# Nanobody substitutions against a Phytophthora NAD(P)-binding domain-containing protein

Target, an NAD(P)-binding domain-containing protein from Phytophthora: MVKYVLTGVGGNIGGHAADFAVEIKKPEDVLVLTSSDVSKISPERVANWKAKGAIVENADYLDVDSLKKVFEGAEAVAFISTWLFGDGRRGQMKNCIKAAKETGVKRPVLAS

Starting nanobody, numbered sequentially along the chain: EVQLVESGGGLVQAGGSLRLSCVASGITISDETMAWYRQPPGNERDWVATILDDTTFYADSVKGRFTVSRDNAKNTLYLQMNSLEPEDTATYYCWDLDRRIWGQGTLVTVSS

A model of the two together, with the target as the first chain:
């Protein structure tokens, strides 16, 4: 059993990454798909991810402590870039890196 | 104490039908997200169908031919398989997504 986390699944790139991840995950593995606001994602898309065994959760990318709870036990975390500009993107990425470091994530992966 | 026991597998001619059962104990099946997976000879387990809050989901390869359902009074999950093809030959497994528990499997062989 291995735990993986994807961030930013509400965006175009993140959503396609989530679609792919649910197709290749082993059933026993834990796949957590996170977004700042899951309610803005199509309910049908969320239901399809859950049907293939993904966990879909809100994450506050501006709150390191909440990120640590989500990342706890994860083998890998993929930081799917957002299309936010300026300091918002840097702050979210910085918080994700800090949370991954403090929880001992073995493979933080950055994608743009 | 949780057990999932599949039955109903066997040898069937192409074009035929078969109904698989998965009897659950130690859980209430209506409270769980339940799925069917199959493992073709020499391959990994592939997702077949999921029932989540009475909504059903199917792999593209089985849509229109297979139906997942449950009987809550009997605590049993079913997979009705129609228009069977040789490519459906596999060991079929009941899976509790929430508890990550497999059944022992039931072999389905579809001959041409």
């Amino acid at each position: 059993m291995v735990k993986y986390v994807l961030t930013g699944v509400g965006g175009n790139i993140g959503g396609h990454a989530a679609d792919f991840a649910v197709e290749i995950k082993k059933p026993e593995d834990v796949l957590v798909l996170t977004s700042s606001d899951v309610s803005k994602i199509s309910p049908e898309r969320v239901a399809n991810w859950k049907a293939k065994g993904a966990i879909v959760e809100n994450a506050d990318y501006l709150d390191v402590d909440s990120l640590k709870k989500v990342f706890e036990g994860a083998e890998a975390v993929a930081f799917i870039s957002t299309w936010l500009f300026g300091d918002g993107r840097r702050g979210q990425m910085k918080n994700c890196i800090k949370a991954a470091k403090e929880t001992g994530v073995k493979r933080p992966v950055l994608a743009s | 104490e949780v057990q999932l026991v599949e039955s109903g597998g066997g040898l069937v001619q192409a074009g035929g039908s078969l109904r698989l059962s998965c009897v659950a104990s130690g859980i209430t099946i209506s409270d769980e997200t339940m799925a069917w997976y199959r493992q073709p000879p020499g391959n990994e387990r592939d997702w077949v169908a999921t029932i989540l809050d009475d909504t059903t989901f199917y792999a593209d390869s089985v849509k229109g031919r297979f139906t997942v359902s449950r009987d809550n009074a009997k605590n049993t999950l079913y997979l009705q398989m129609n228009s069977l093809e040789p490519e459906d030959t596999a060991t079929y497994y009941c899976w509790d997504l929430d508890r990550r528990i497999w059944g022992q499997g039931t072999l389905v062989t579809v001959s041409s």

All structures and binding effects described here are predicted by computation, and none has been measured.

## CDR2 and CDR3 contacts

The first variant combines T50I, L52P and R100K, and its modelled interaction is much weaker than that of the starting design. In CDR2, T50 lies against target A51 and hydrogen-bonds to its backbone, while L52 only grazes the same helix. R100, in CDR3, rests on target M1. The variant cannot be placed reliably, so its contacts are unknown, but isoleucine lacks the threonine hydroxyl and proline may distort the loop. The starting design remains the parent, the best design so far and the basis for the next variant.

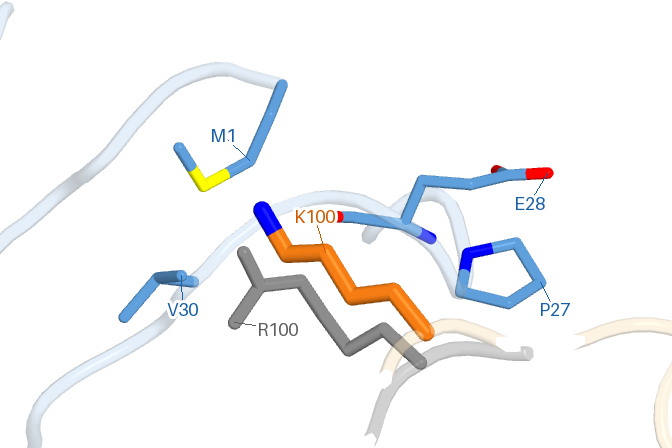
R100K near target M1, P27, E28 and V30, overlaid on the parent pose, with the old side chain gray, the new one orange and target residues blue. Each close-up shows one of several predicted models, with close polar atoms joined by dashes; the description keeps to bonds found in a majority of the models.

T28I, T55Y, F57V and L97N together give a far poorer predicted binder. In the parent, F57 covers target A47, N48 and A51, and L97 meets target G53, while binder T28 and T55 make no lasting contact. With no dependable pose for the variant, the loss cannot be traced to one substitution.

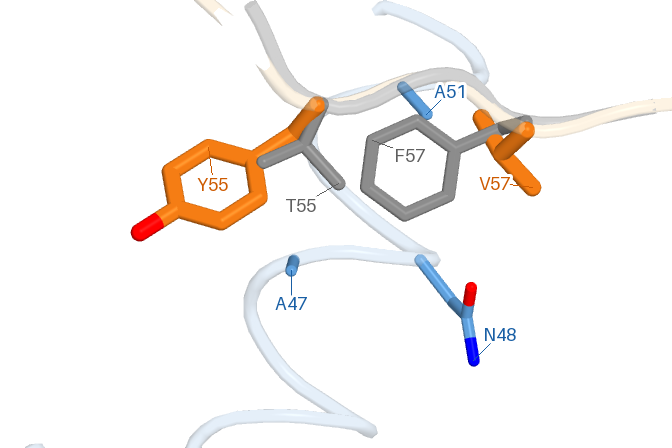
F57V and T55Y overlaid on the parent pose, with target A47, N48 and A51.

With F57M, W95H, L97Y and R100I, the modelled interaction gets weaker. All four replaced residues touch the target, including W95 of CDR3, which lies on the target loop at P27 and E28. Histidine offers that loop a smaller, more polar ring, a possible cost, although the new binding geometry is uncertain.

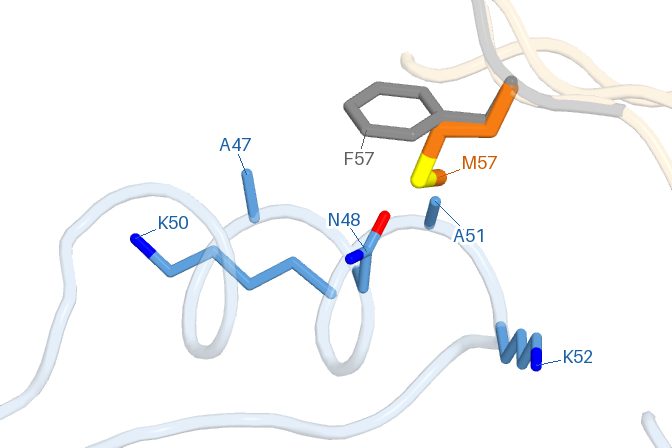
F57M overlaid on the parent pose, beside target A47, N48, K50, A51 and K52.

A much poorer predicted binder also results from T50Q, F57E and W95F, and it has no well-defined pose. Glutamine may be too long to reproduce the T50 hydrogen bond, and glutamate brings a charge to the alanine-rich patch under F57. The parent is unchanged.

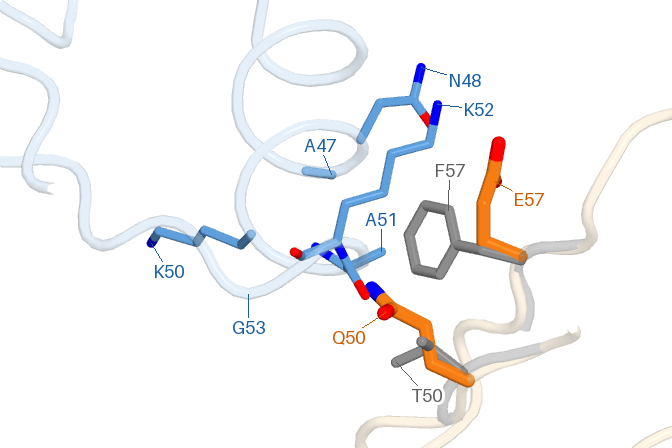
F57E and T50Q overlaid on the parent pose, along target A47, N48 and K50 to G53.

## CDR1 and CDR2 along the target helix

The variant with T33N, L52I, F57V and L97N is a better predicted binder and becomes the parent. N33 in CDR1 hydrogen-bonds to the backbone of target K50, where T33 had no stable contact, and I52 settles against K50, which leucine only brushed. Framework W47 gains a hydrogen bond to the backbone of target A51. V57 retains only A51 from the phenylalanine's patch, and N97 sits loosely near target K50, A51 and G53.

F57V and L97N also occur in the much weaker second variant, so their effect may depend on the accompanying changes. The new backbone bonds and closer fit at K50 plausibly explain the gain, though no substitution is isolated.

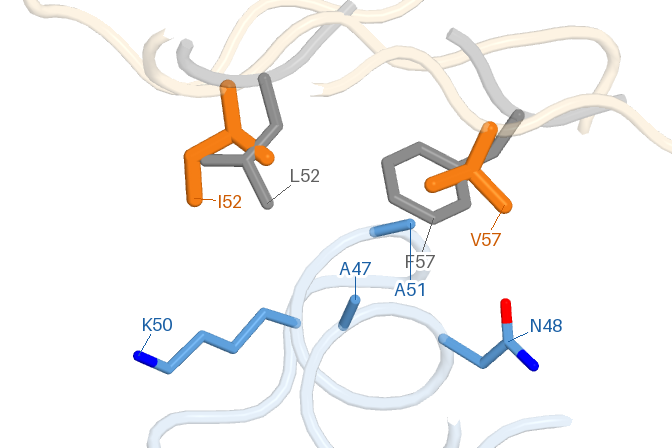
F57V and L52I beside target A47, N48, K50 and A51.

Adding T28I, I29V and T55Y makes the modelled interaction much weaker. None of these binder positions holds a contact before or after, yet the W47 hydrogen bond to target A51 disappears. An indirect shift in the loops is possible, but the local contacts do not explain the result.

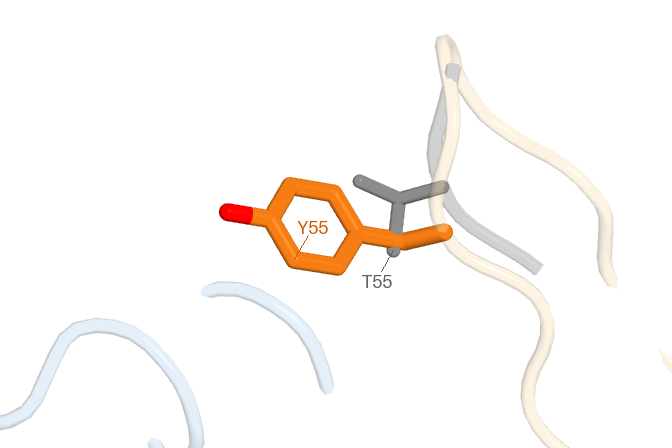
T55Y, with no target residue close enough to be drawn.

V57G, W95L and R100W yield a far poorer predicted binder whose placement is unresolved. Glycine removes the side chain that meets target A51, and leucine replaces the broad ring over target P27 and E28. Tryptophan removes the positive charge of R100, which in this parent lies against the acidic E28. Any of these could contribute.

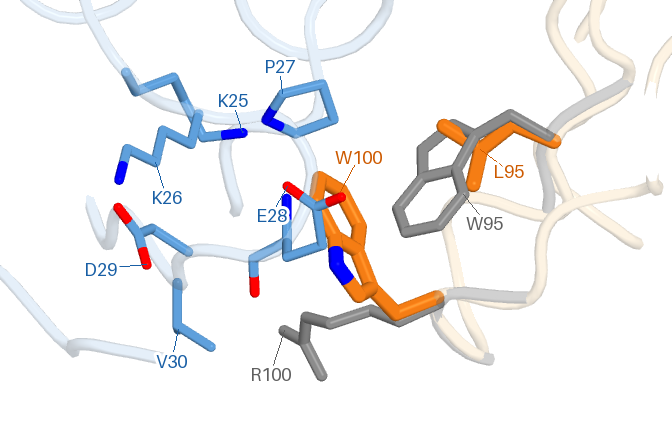
R100W and W95L overlaid on the parent pose, with target K25 to V30.

The modelled interaction gets stronger with M34I, T55Y and D98N, and this variant becomes the parent. Y55 now lies across target P43, E44 and A47 at the start of the helix, a surface that threonine did not engage and that suits a broad ring. Binder I52 extends its contact to target A47 and A51, and W47 also rests against A51. Positions 34 in CDR1 and 98 in CDR3 stay clear of the target before and after.

The tyrosine is the most direct explanation, but T55Y also appears in two much weaker variants, both carrying T28I. Its value probably depends on how the surrounding loops present it.

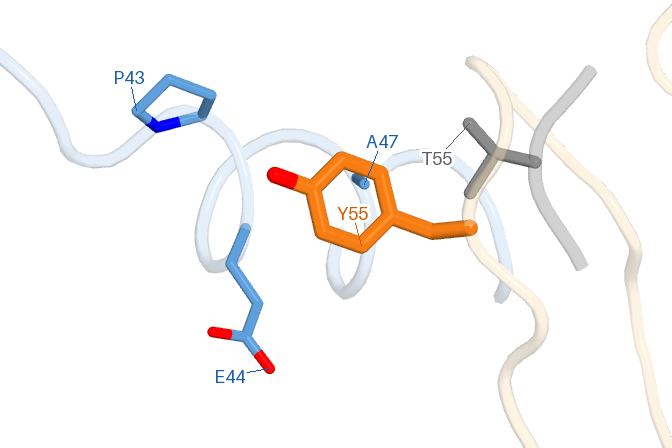
T55Y with target P43, E44 and A47.

## Polar contacts at the helix and flanking loops

T50N, D53Y and N97F make a much poorer predicted binder. In the current parent, D53 of CDR2 forms a salt bridge with target K50, and N97 hydrogen-bonds to the backbone of target G53. Tyrosine lacks the charge for the first, phenylalanine lacks the polar group for the second, and T50N alters the partner of target A51. These are likely costs, though the variant has no trustworthy pose to confirm them.

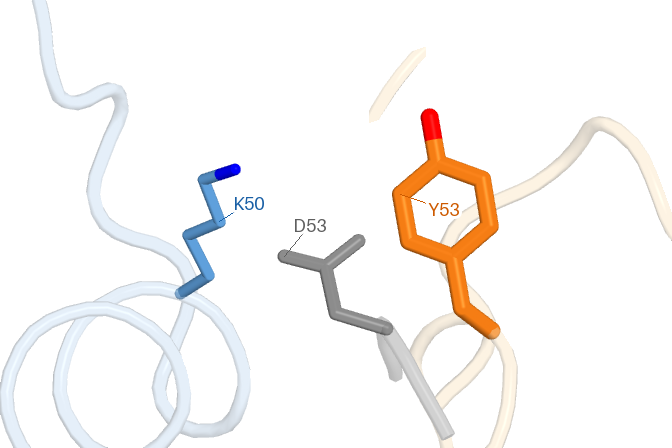
D53Y overlaid on the parent pose, next to target K50.

Combining I52L, N97K and R100S also leaves the modelled interaction far weaker, with the docking uncertain. The parent's R100 hydrogen-bonds to the backbone of target P27, E28 and D29, a span that serine is probably too short to cover. The other substitutions replace residues fitted to the target helix and to target G53.

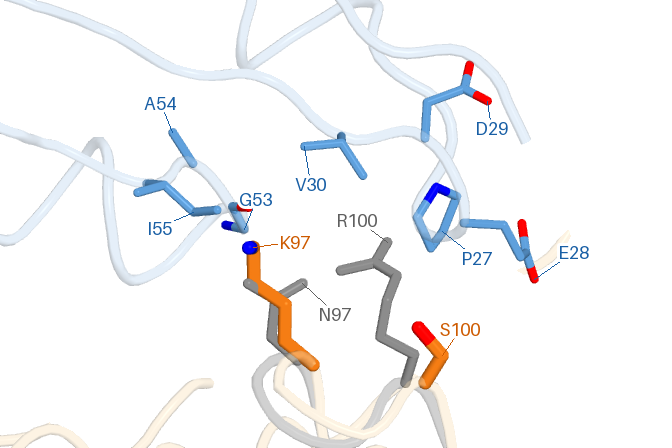
N97K and R100S with target P27 to V30 and G53 to I55.

For D53V, V57F and R100K, predicted binding is much weaker and no convincing pose emerges. Valine cannot form the salt bridge to target K50, and phenylalanine adds bulk where V57 now meets target N48 and A51. Lysine keeps the charge at position 100 but lacks arginine's forked hydrogen-bonding group, which may matter on the target loop.

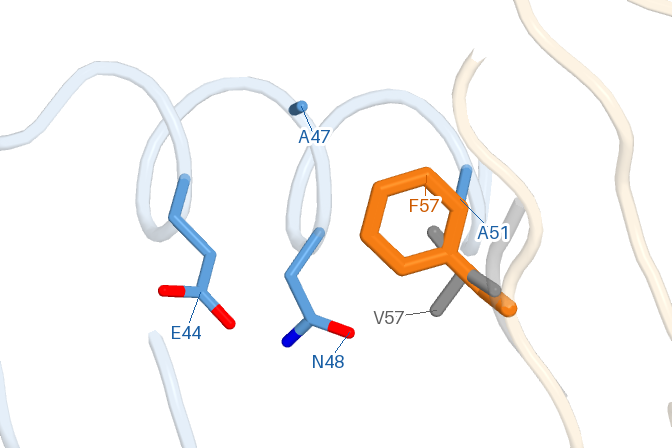
V57F beside target E44, A47, N48 and A51.

The variant carrying T50W, V57H and R100G is a far poorer predicted binder, again without a settled pose. Two rings replace the compact residues against target A51 and may crowd the helix, while glycine removes the side chain that reaches target P27 to D29.

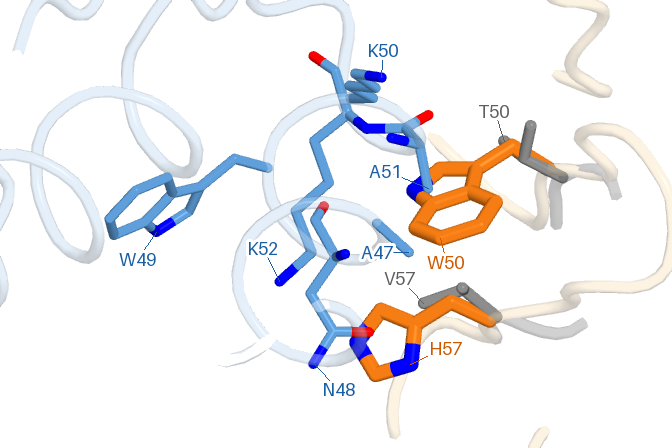
T50W and V57H overlaid on the parent pose, along target A47 to K52.

## The CDR2 surface around target K50

T28D, I52L and R99H weaken the modelled interaction. Binder positions 28 and 99 remain off the interface. L52 keeps contact with target K50 but not the hold isoleucine had on A47 and A51, and the neighbouring D53 loses its salt bridge. This suggests that the branching of isoleucine helps seat CDR2, although indirect effects of the other substitutions cannot be excluded.

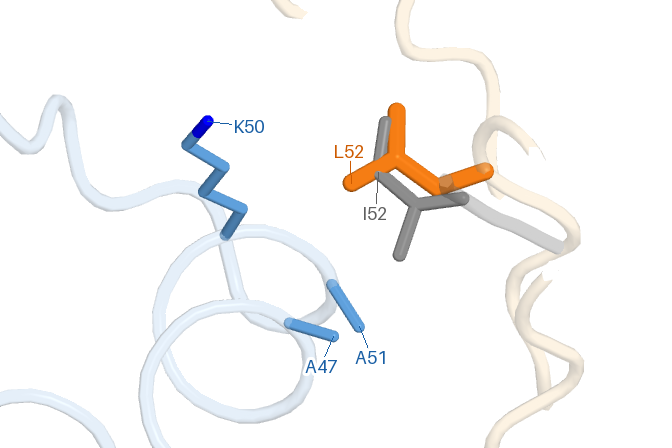
I52L with target A47, K50 and A51.

A35I, D53P and Y55F produce a much poorer predicted binder with no reliable placement. Isoleucine enlarges a CDR1 residue that only skims target A51. Proline removes the charge facing target K50 and constrains the loop, while phenylalanine keeps the ring at position 55 without its hydroxyl. Their separate effects are unknown.

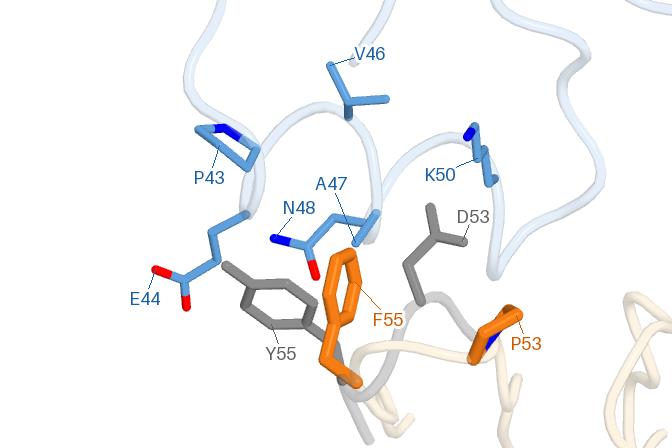
Y55F and D53P overlaid on the parent pose, with target P43, E44, V46, A47, N48 and K50.

With T50S, D53P, Y55P and N97D, the modelled interaction is far weaker and the pose is again doubtful. The prolines remove both the salt-bridging carboxylate and the ring over target P43, E44 and A47. Serine lacks the T50 methyl group, and aspartate cannot donate a hydrogen bond to the target G53 backbone as asparagine can.

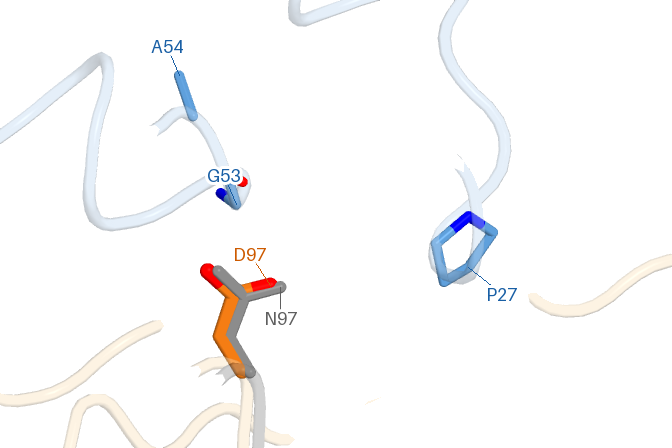
N97D overlaid on the parent pose, near target P27, G53 and A54.

N33D, T50N and Y55F give a much poorer predicted binder, and the parent is retained. The substitutions are modest, but they alter the residues bonded to the backbone of target K50 and A51, along with the ring at the start of the helix. Loss of the N33 amide donor is one possible cause, though the variant's contacts cannot be established.

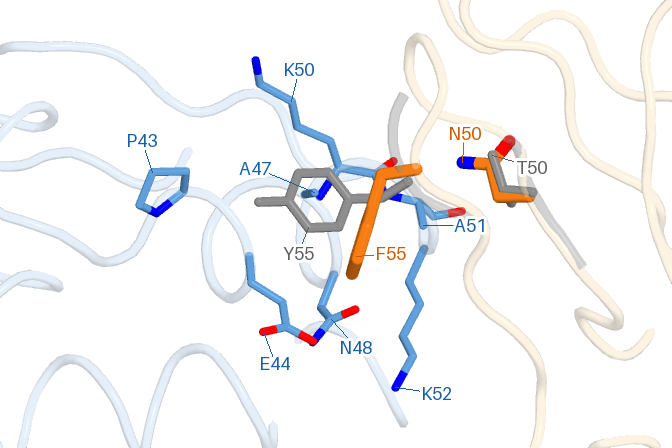
Y55F and T50N overlaid on the parent pose, with target P43, E44, A47, N48 and K50 to K52.

## The resulting interface

The best design is the eighth variant, carrying T33N, M34I, L52I, T55Y, F57V, L97N and D98N: EVQLVESGGGLVQAGGSLRLSCVASGITISDENIAWYRQPPGNERDWVATIIDDYTVYADSVKGRFTVSRDNAKNTLYLQMNSLEPEDTATYYCWDNNRRIWGQGTLVTVSS

It is a far better predicted binder than the starting design, and confidence in its modelled interface is moderate.

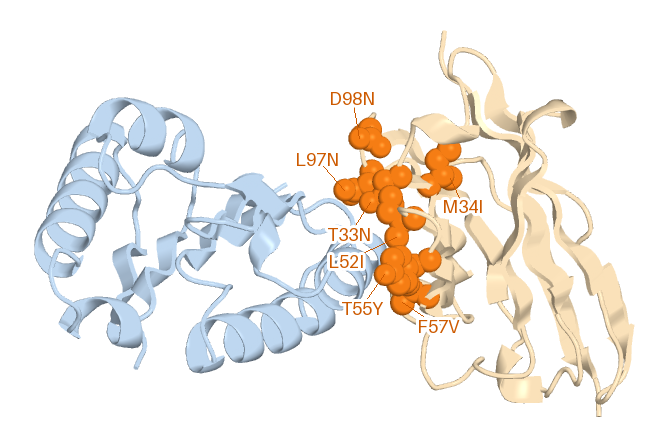
The final complex, with the target pale blue, the binder pale orange and side chains that differ from the start as orange spheres.

The predictions favor a binder that covers the target helix from P43 to K52 and also holds the P27 to D29 loop. Along the helix, the favored design has compact, branched side chains at binder positions 50, 52 and 57, a tyrosine at 55 and an acidic residue at 53 facing target K50. Binder N33, W47, T50 and N97 supply hydrogen bonds to the backbone at target K50, A51 and G53. On the loop, aromatic Y37, W95 and W102 cover target P27 and E28, with W102 also bonding to E28, while the long R100 side chain reaches the backbone.

The predictions disfavor combinations that put prolines in CDR2, crowd target A51, remove the charge at binder position 53, or replace T50, W95 or R100. Because every variant changes several residues, these preferences apply to combinations and remain inferences for any single position.